Researcher: How does a binder grip a strand whose side chains mix charge with grease, while also satisfying its backbone hydrogen bonds? That is the problem on this polymer-forming cytoskeletal protein from Gemmatimonadota.

The target is: MSEMTKTKNRTDGAPRDVGDVVSIVGPGMKVVGDCSSDGTIRIEGQVEGSVKAAKSVVIGKEGVVVGDVVTQDAIVAGRVNGSVSAESRVELQTTCRIQGDIRSRRIKLEEGGQVDGQLHMGGRGADKSVDAPKHGEKAPHKAPGAVQVN

The starting minibinder, of 94 residues, is: GQGYRYNLRLRRRIRRFFRRLVRSGPSLSEIRRRLREFALREFRKAFPNYELKELRVEISKDGKTVRAHVVFNFQDKKGEENELELILKIRENQ

Folding the sequences together gives this model.
């Protein structure tokens, strides 16, 4: 326990920055339910449910998420059926296949990565745009300027 | 309004144009220049209400693969910074 003895201040038991902690859903593993971490979650197996990581979510080439991903930075090489919301950045790698919407201020699209859905860019409205006035303001229920799926 | 939408046709149009440039055989510097001009026009069509702050285009070649790195840095009216990066790869011959 190299670090915990440093609780010299009990002000909180404030833990050290856990941003370097990586939780892994390994190959062959299947999770039905929600995954949550204050750090990074790496998905190499299957998750049916939400994946929320305060720092980042990395979905490996064989990883599959059926549900929503919420984080600061997302790197996707596998498959997502659902939304990906990353406040800072989304990187869609060559092998990725996403069915659903992506929300981020910064989006990188590698050659070959596929998205069947809309890309919504805008950092200020990330936490706000999820349930922004678009729902109550637009007659067609969704944003009428939605990108045509090809 | 609509939030900050990215039209997927933008990547497809830019990639298609890039492929034509690579196959027509101009120098890498000419490819870069023409691709930059085209990407600028396509960005303005797709995002007419956004302010483009910088457009970087870098072209490189590794063997027979020509790679383009196209980066749009832009702001909405609220001043929020946004970035769209496209990595495109076209083989010179098949």
């Amino acid at each position: 326990m190299s670090e915990m003895t440093k609780t010299k201040n009990r002000t909180d038991g404030a833990p050290r920055d856990v941003g370097d902690v990586v939780s892994i859903v390994g190959p062959g593993m299947k999770v039905v339910g929600d995954c949550s971490s204050d750090g990074t979650i790496r998905i190499e197996g299957q998750v049916e449910g939400s994946v929320k990581a305060a720092k980042s979510v990395v979905i490996g080439k064989e990883g599959v998420v059926v549900g929503d991903v919420v984080t600061q930075d997302a790197i996707v090489a596998g498959r997502v059926n659902g939304s990906v919301s990353a406040e800072s950045r989304v990187e869609l790698q060559t092998t990725c296949r996403i069915q659903g919407d992506i929300r981020s201020r910064r989006i990188k699209l590698e050659e070959g990565g596929q998205v069947d859905g809309q890309l919504h860019m805008g950092g200020r409205g990330a936490d706000k745009s999820v349930d922004a006035p678009k729902h109550g303001e637009k007659a067609p229920h969704k944003a009428p300027g939605a990108v045509q799926v090809n | 309004g609509q939030g900050y939408r990215y039209n997927l046709r933008l990547r497809r149009r830019i990639r298609r144009f890039f492929r034509r440039l690579v196959r027509s055989g101009p120098s890498l510097s000419e490819i870069r220049r023409r691709l930059r001009e085209f990407a600028l026009r396509e960005f303005r069509k797709a995002f007419p209400n956004y302010e483009l702050k910088e457009l970087r285009v870098e072209i490189s070649k590794d063997g027979k693969t020509v790679r383009a790195h196209v980066v749009f840095n832009f702001q909405d009216k609220k001043g929020e910074e946004n970035e769209l990066e496209l990595i495109l790869k076209i083989r010179e011959n098949q």

Modeller: The binder's third strand pairs with target residues R105 to E111, and its first helix lies alongside. Every structure and outcome here is computed from predicted interfaces, not measured. Each mutant is built on, and compared with, the best design so far, the incumbent.

Researcher: Binder I87 rests against target K108 and E110, with backbone hydrogen bonds to L109 and E111. Is predicted binding lost with I87K?

Modeller: No, it's predicted to be preserved, and the incumbent stays. The pose shifts, and lysine sits near the like charge of target K108. It keeps the E110 contact and the backbone bonds, which may matter more than that repulsion.

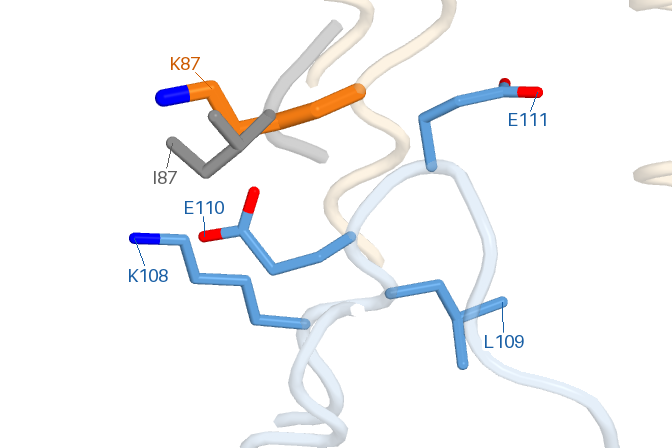
I87K, with the old side chain gray, the new one orange, and target K108, L109, E110 and E111 blue. Dashes in these pictures mark polar contacts in a single prediction; only those that persist from model to model count as bonds in the text.

Researcher: In the binder's helix, Q2 touches target A143, while N7 has no steady partner. I'm worried Q2N/N7I might wreck binding. Should I be?

Modeller: No, it's predicted to enhance it, and this mutant becomes the incumbent. I7 reaches target L119 and M121, while N2 makes no lasting contact. The pose moves, and binder R11 loses its hydrogen bond to the target's G113 backbone. Covering a hydrophobic patch plausibly explains the gain, though the two mutations aren't separated.

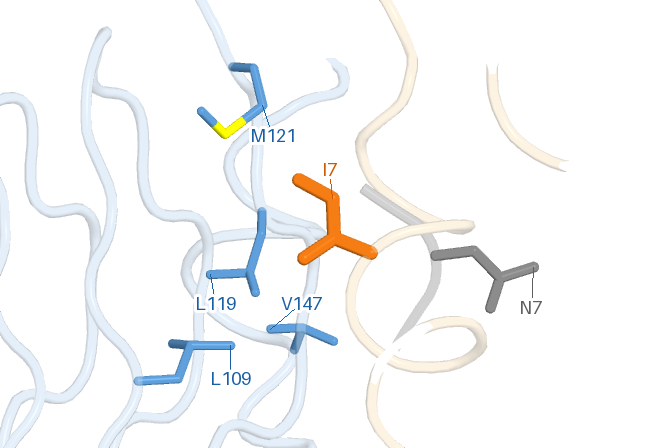
N7I with target L109, L119, M121 and V147.

Researcher: In that helix, R5 now has no stable contact, and L8 touches target V115 and L119. If R5H/L8Y were made, would binding suffer?

Modeller: Yes, predicted binding would suffer, so neither mutation is kept. Neither new residue engages the target steadily. Tyrosine may fit poorly where leucine sat, but the histidine could also contribute.

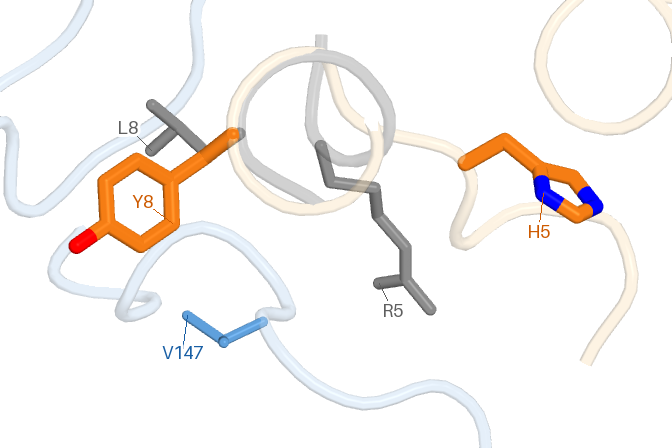
R5H/L8Y with target V147, the old binder overlaid on the new pose.

Researcher: N82, on the binder's third strand, touches target M121 and hydrogen-bonds to the G122 backbone. Is binding lost with N82L?

Modeller: No, a gain is predicted, and N82L joins the incumbent. Leucine gives up the hydrogen bond but lies against target M121 and R105. In the adjusted pose, binder E80 settles against target R105 and G122 and bonds to the G123 backbone. Leucine probably suits the methionine and the hydrocarbon stretch of the arginine better than an amide does.

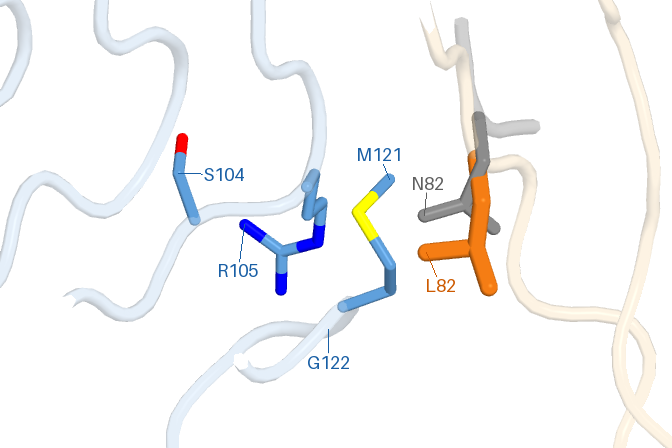
N82L with target S104, R105, M121 and G122.

Researcher: Further along that strand, L86 meets target L109. I'm worried L86K might wreck binding. Should I be?

Modeller: Yes, binding is predicted to worsen greatly, so L86 stays. Lysine still reaches target L109, but the binder shifts and its K89 loses a backbone hydrogen bond to target E111. The likely cost is putting a charge in a hydrophobic contact, where it has less access to water.

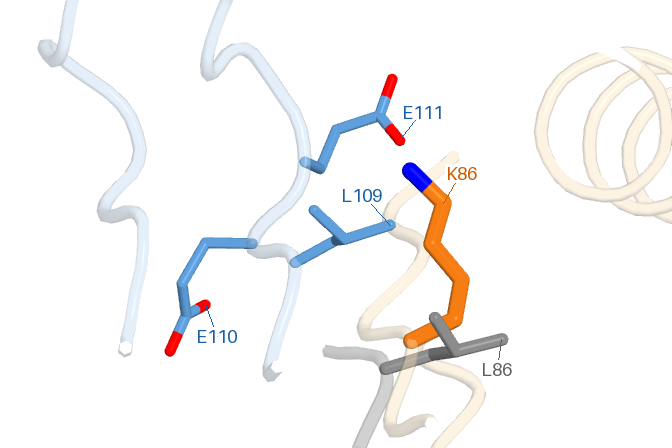
L86K with target L109, E110 and E111.

Researcher: N2, near the start of the binder's helix, has no regular target partner. If N2H were made, would binding suffer?

Modeller: No, it's expected to hold steady, and the incumbent stands. The pose changes, but histidine finds no partner either, which may be why the swap matters little.

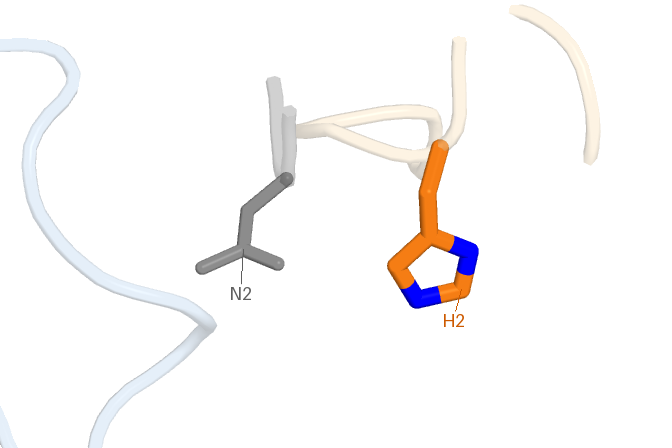
N2H, the old binder overlaid on the new pose, with no target residue near enough to draw.

Researcher: F74, on the binder's second strand, contacts target M121, and L88, on its third, just grazes target E111. Is binding lost with F74E/L88N?

Modeller: Yes, predicted binding declines sharply, and the mutant is dropped. It has no reliable placement on the target, so its contacts can't be described. Replacing two hydrophobic residues with polar ones might uncover target M121 or destabilize the binder's fold, and either mutation could be responsible.

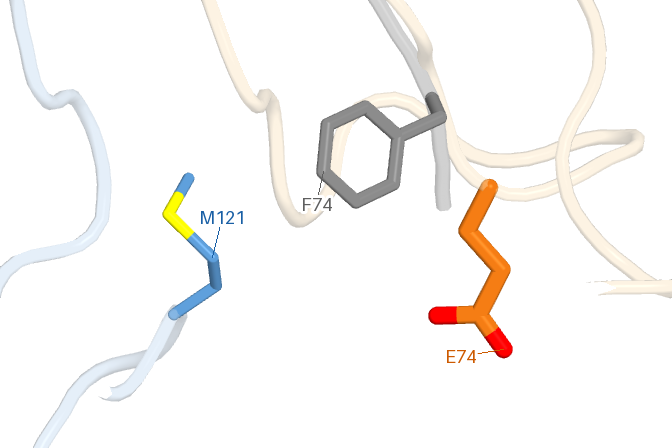
F74E with target M121, the mutant overlaid on the earlier pose.

Researcher: R15 in the binder's helix lies against target E111 and forms a salt bridge with it. Should I worry that R15Q might wreck binding?

Modeller: Yes, binding is predicted to worsen, so R15 stays. Glutamine makes no steady contact. As the pose shifts, binder R11 gains a hydrogen bond to the target's E110 backbone, but binder E83 loses its salt bridge to target R106, and binder K89 its backbone bond to E111. Arginine's reach and charge probably help anchor the helix.

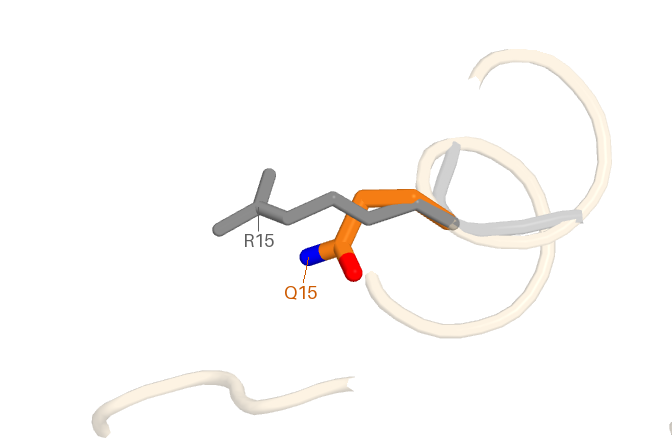
R15Q, the old binder overlaid on the new pose, with no target residue close enough to show.

Researcher: Y50 sits in a binder loop, without persistent target contact. If Y50F were made, would binding suffer?

Modeller: Yes, predicted binding would suffer badly, and Y50 is retained. No dependable pose emerges, and the interface contacts don't explain why. Only a hydroxyl is removed, so a role in the binder's own fold is one guess.

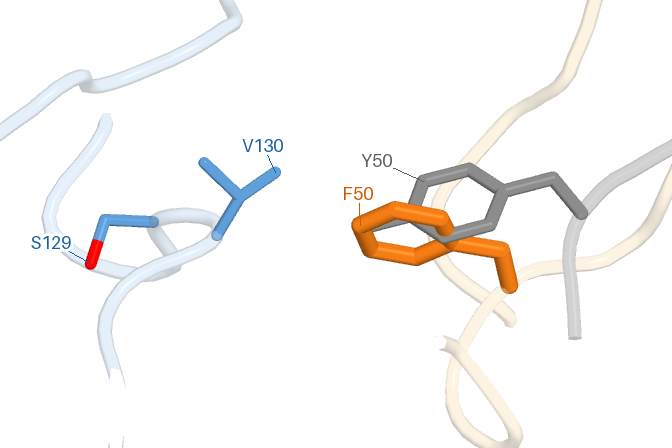
Y50F with target S129 and V130.

Researcher: Binder N2 is still unengaged, and I87 still lies across target K108 and E110. Is binding lost with N2K/I87F?

Modeller: Yes, modelled binding declines, and the incumbent remains. K2 has no steady contact, while F87 keeps the same neighbours and backbone bonds in a shifted pose. The contacts offer no clear cause. The ring may be awkwardly bulky, but the added charge can't be excluded.

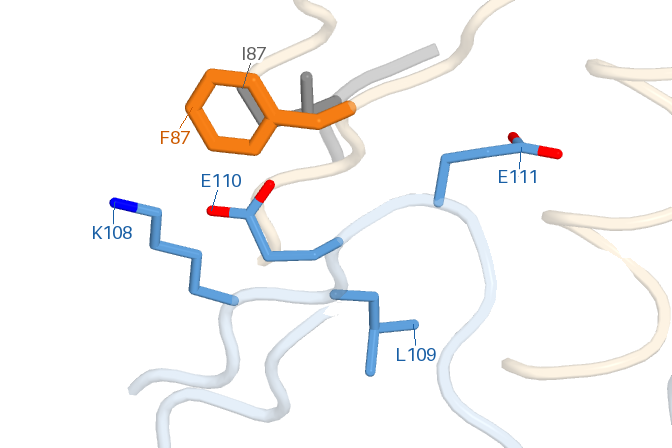
I87F with target K108, L109, E110 and E111.

Researcher: E80, on the binder's pairing strand, touches target R105 and G122, with a salt bridge to R105 and a hydrogen bond to the G123 backbone. I'm worried E80Q might wreck binding. Should I be?

Modeller: No, it seems to leave predicted binding alone, and the incumbent keeps E80. The pose adjusts, with glutamine preserving those contacts apart from the salt bridge. That suggests the charge is dispensable.

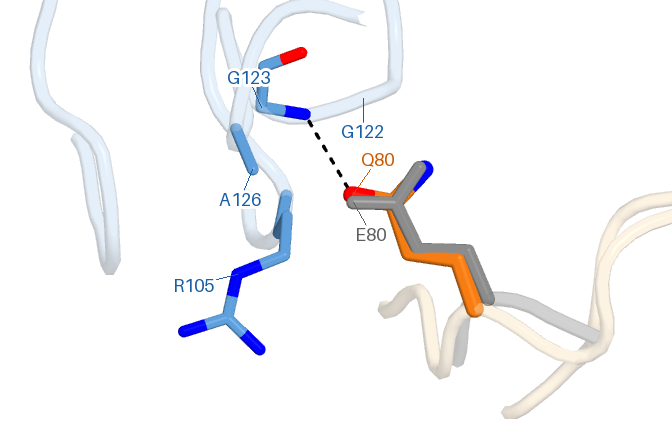
E80Q with target R105, G122, G123 and A126.

Researcher: Binder E83 pairs with the backbone of target R105 and I107 and forms a salt bridge with R106, while binder L88 only brushes target E111. If E83Q/L88I were made, would binding suffer?

Modeller: No, it's predicted to hold steady, leaving the incumbent in place. Q83 loses the salt bridge but still touches R106 and keeps the backbone bonds, and I88 stays marginal. With the shift, binder Y4 and R15 lose close contact with target Q118 and E111, respectively. Strand pairing seems to count for more than charge here, although the mutations could offset each other.

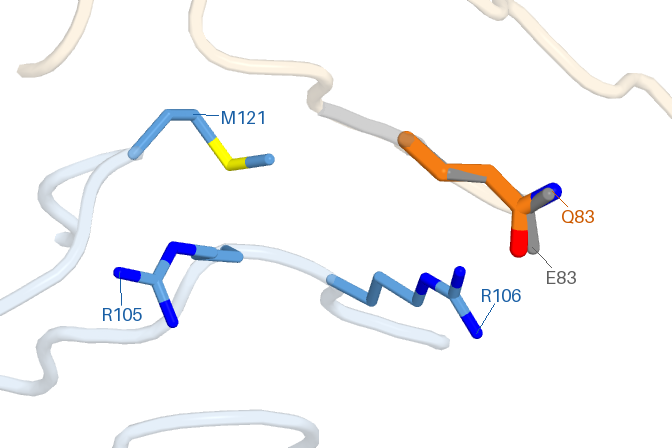
E83Q with target R105, R106 and M121, the old binder overlaid on the new pose.

Researcher: Binder I7 covers target L119 and M121, and binder L82 meets target R105 and M121. Is binding lost with I7L/L82F?

Modeller: Yes, computed binding declines, so both mutations are discarded. L7 keeps the same partners and F82 adds target G122, but the pose moves and binder E80 loses its contacts with G122 and G123. The ring may crowd this corner, or leucine's different branching may fit less well at position 7.

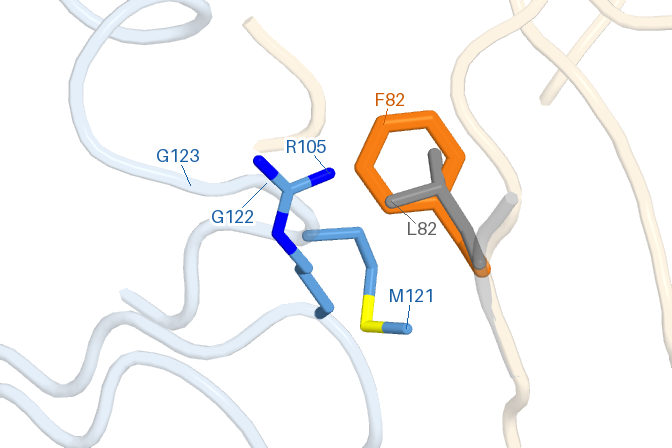
L82F with target R105, M121, G122 and G123.

Researcher: Back at binder E80, which engages target R105, G122 and G123, should I worry that E80I might wreck binding?

Modeller: No, predicted binding seems about the same, and the incumbent is unchanged. Isoleucine touches only R105, and in the altered pose binder E83 loses its salt bridge to target R106. Those polar contacts apparently add little, or hydrophobic contact makes up for them.

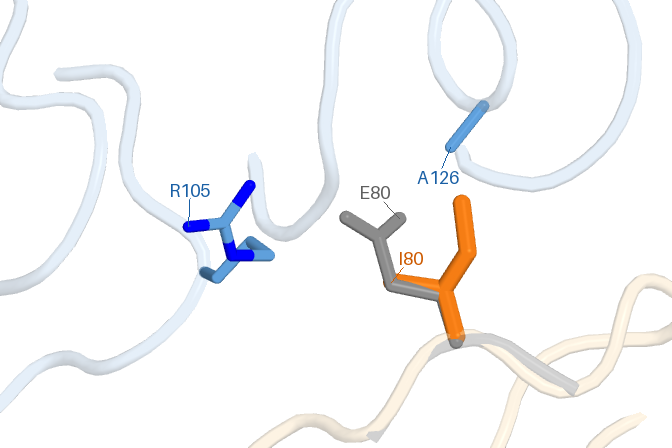
E80I with target R105 and A126, the old binder overlaid on the new pose.

Researcher: On the same binder strand, E81 hardly reaches target R105, while I87 contacts target K108 and E110. If E81P/I87V were made, would binding suffer?

Modeller: No, it's expected to hold steady, and neither mutation is carried forward. P81 remains peripheral. V87 loses target K108 but keeps E110 and the backbone bonds, and the shift takes binder Y4 off target Q118. As with I87K, preserved strand pairing may explain the tolerance.

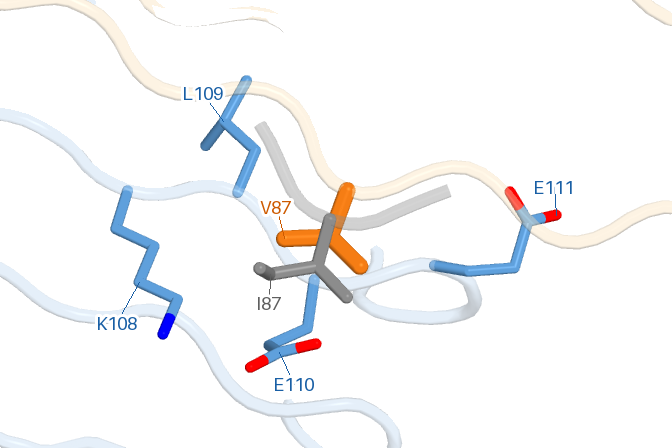
I87V with target K108, L109, E110 and E111.

Researcher: Which design comes out best overall?

Modeller: The one carrying Q2N/N7I/N82L. It is predicted to bind far better than the starting design, and its interface is modelled with confidence.

Its sequence is: GNGYRYILRLRRRIRRFFRRLVRSGPSLSEIRRRLREFALREFRKAFPNYELKELRVEISKDGKTVRAHVVFNFQDKKGEELELELILKIRENQ

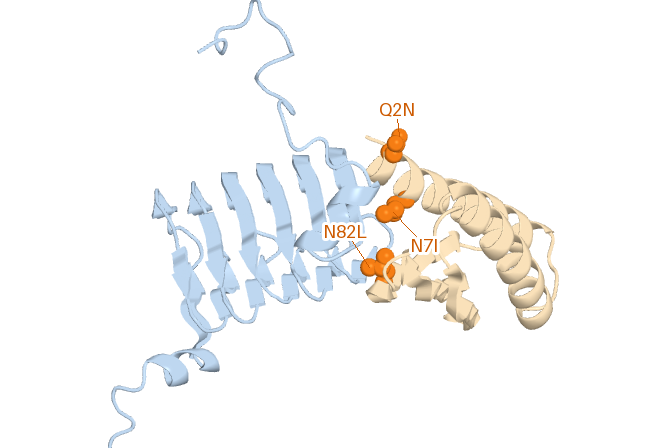
The final complex, with the target pale blue, the binder pale orange and the Q2N/N7I/N82L side chains as orange spheres.

Researcher: So what does this target want from a binder?

Modeller: The predictions favor a paired strand backed by hydrophobic contact. Binder positions 83, 85, 87 and 89 supply backbone hydrogen bonds along target R105 to E111. Aliphatic I7, L8 and L82, together with aromatic F74, cover target L119 and M121. Binder L86 gives target L109 a nonpolar partner, and binder R15 gives target E111 a long, positive one. Positions 80 and 83 appear not to need their negative charges, and position 87 accepts lysine or valine.

The predictions argue against burying a charge at 86, neutralizing R15 or removing the Y50 hydroxyl. They also caution against aromatic rings at 8, 82 and 87 and polar residues at 74 and 88, though that evidence comes only from paired mutations.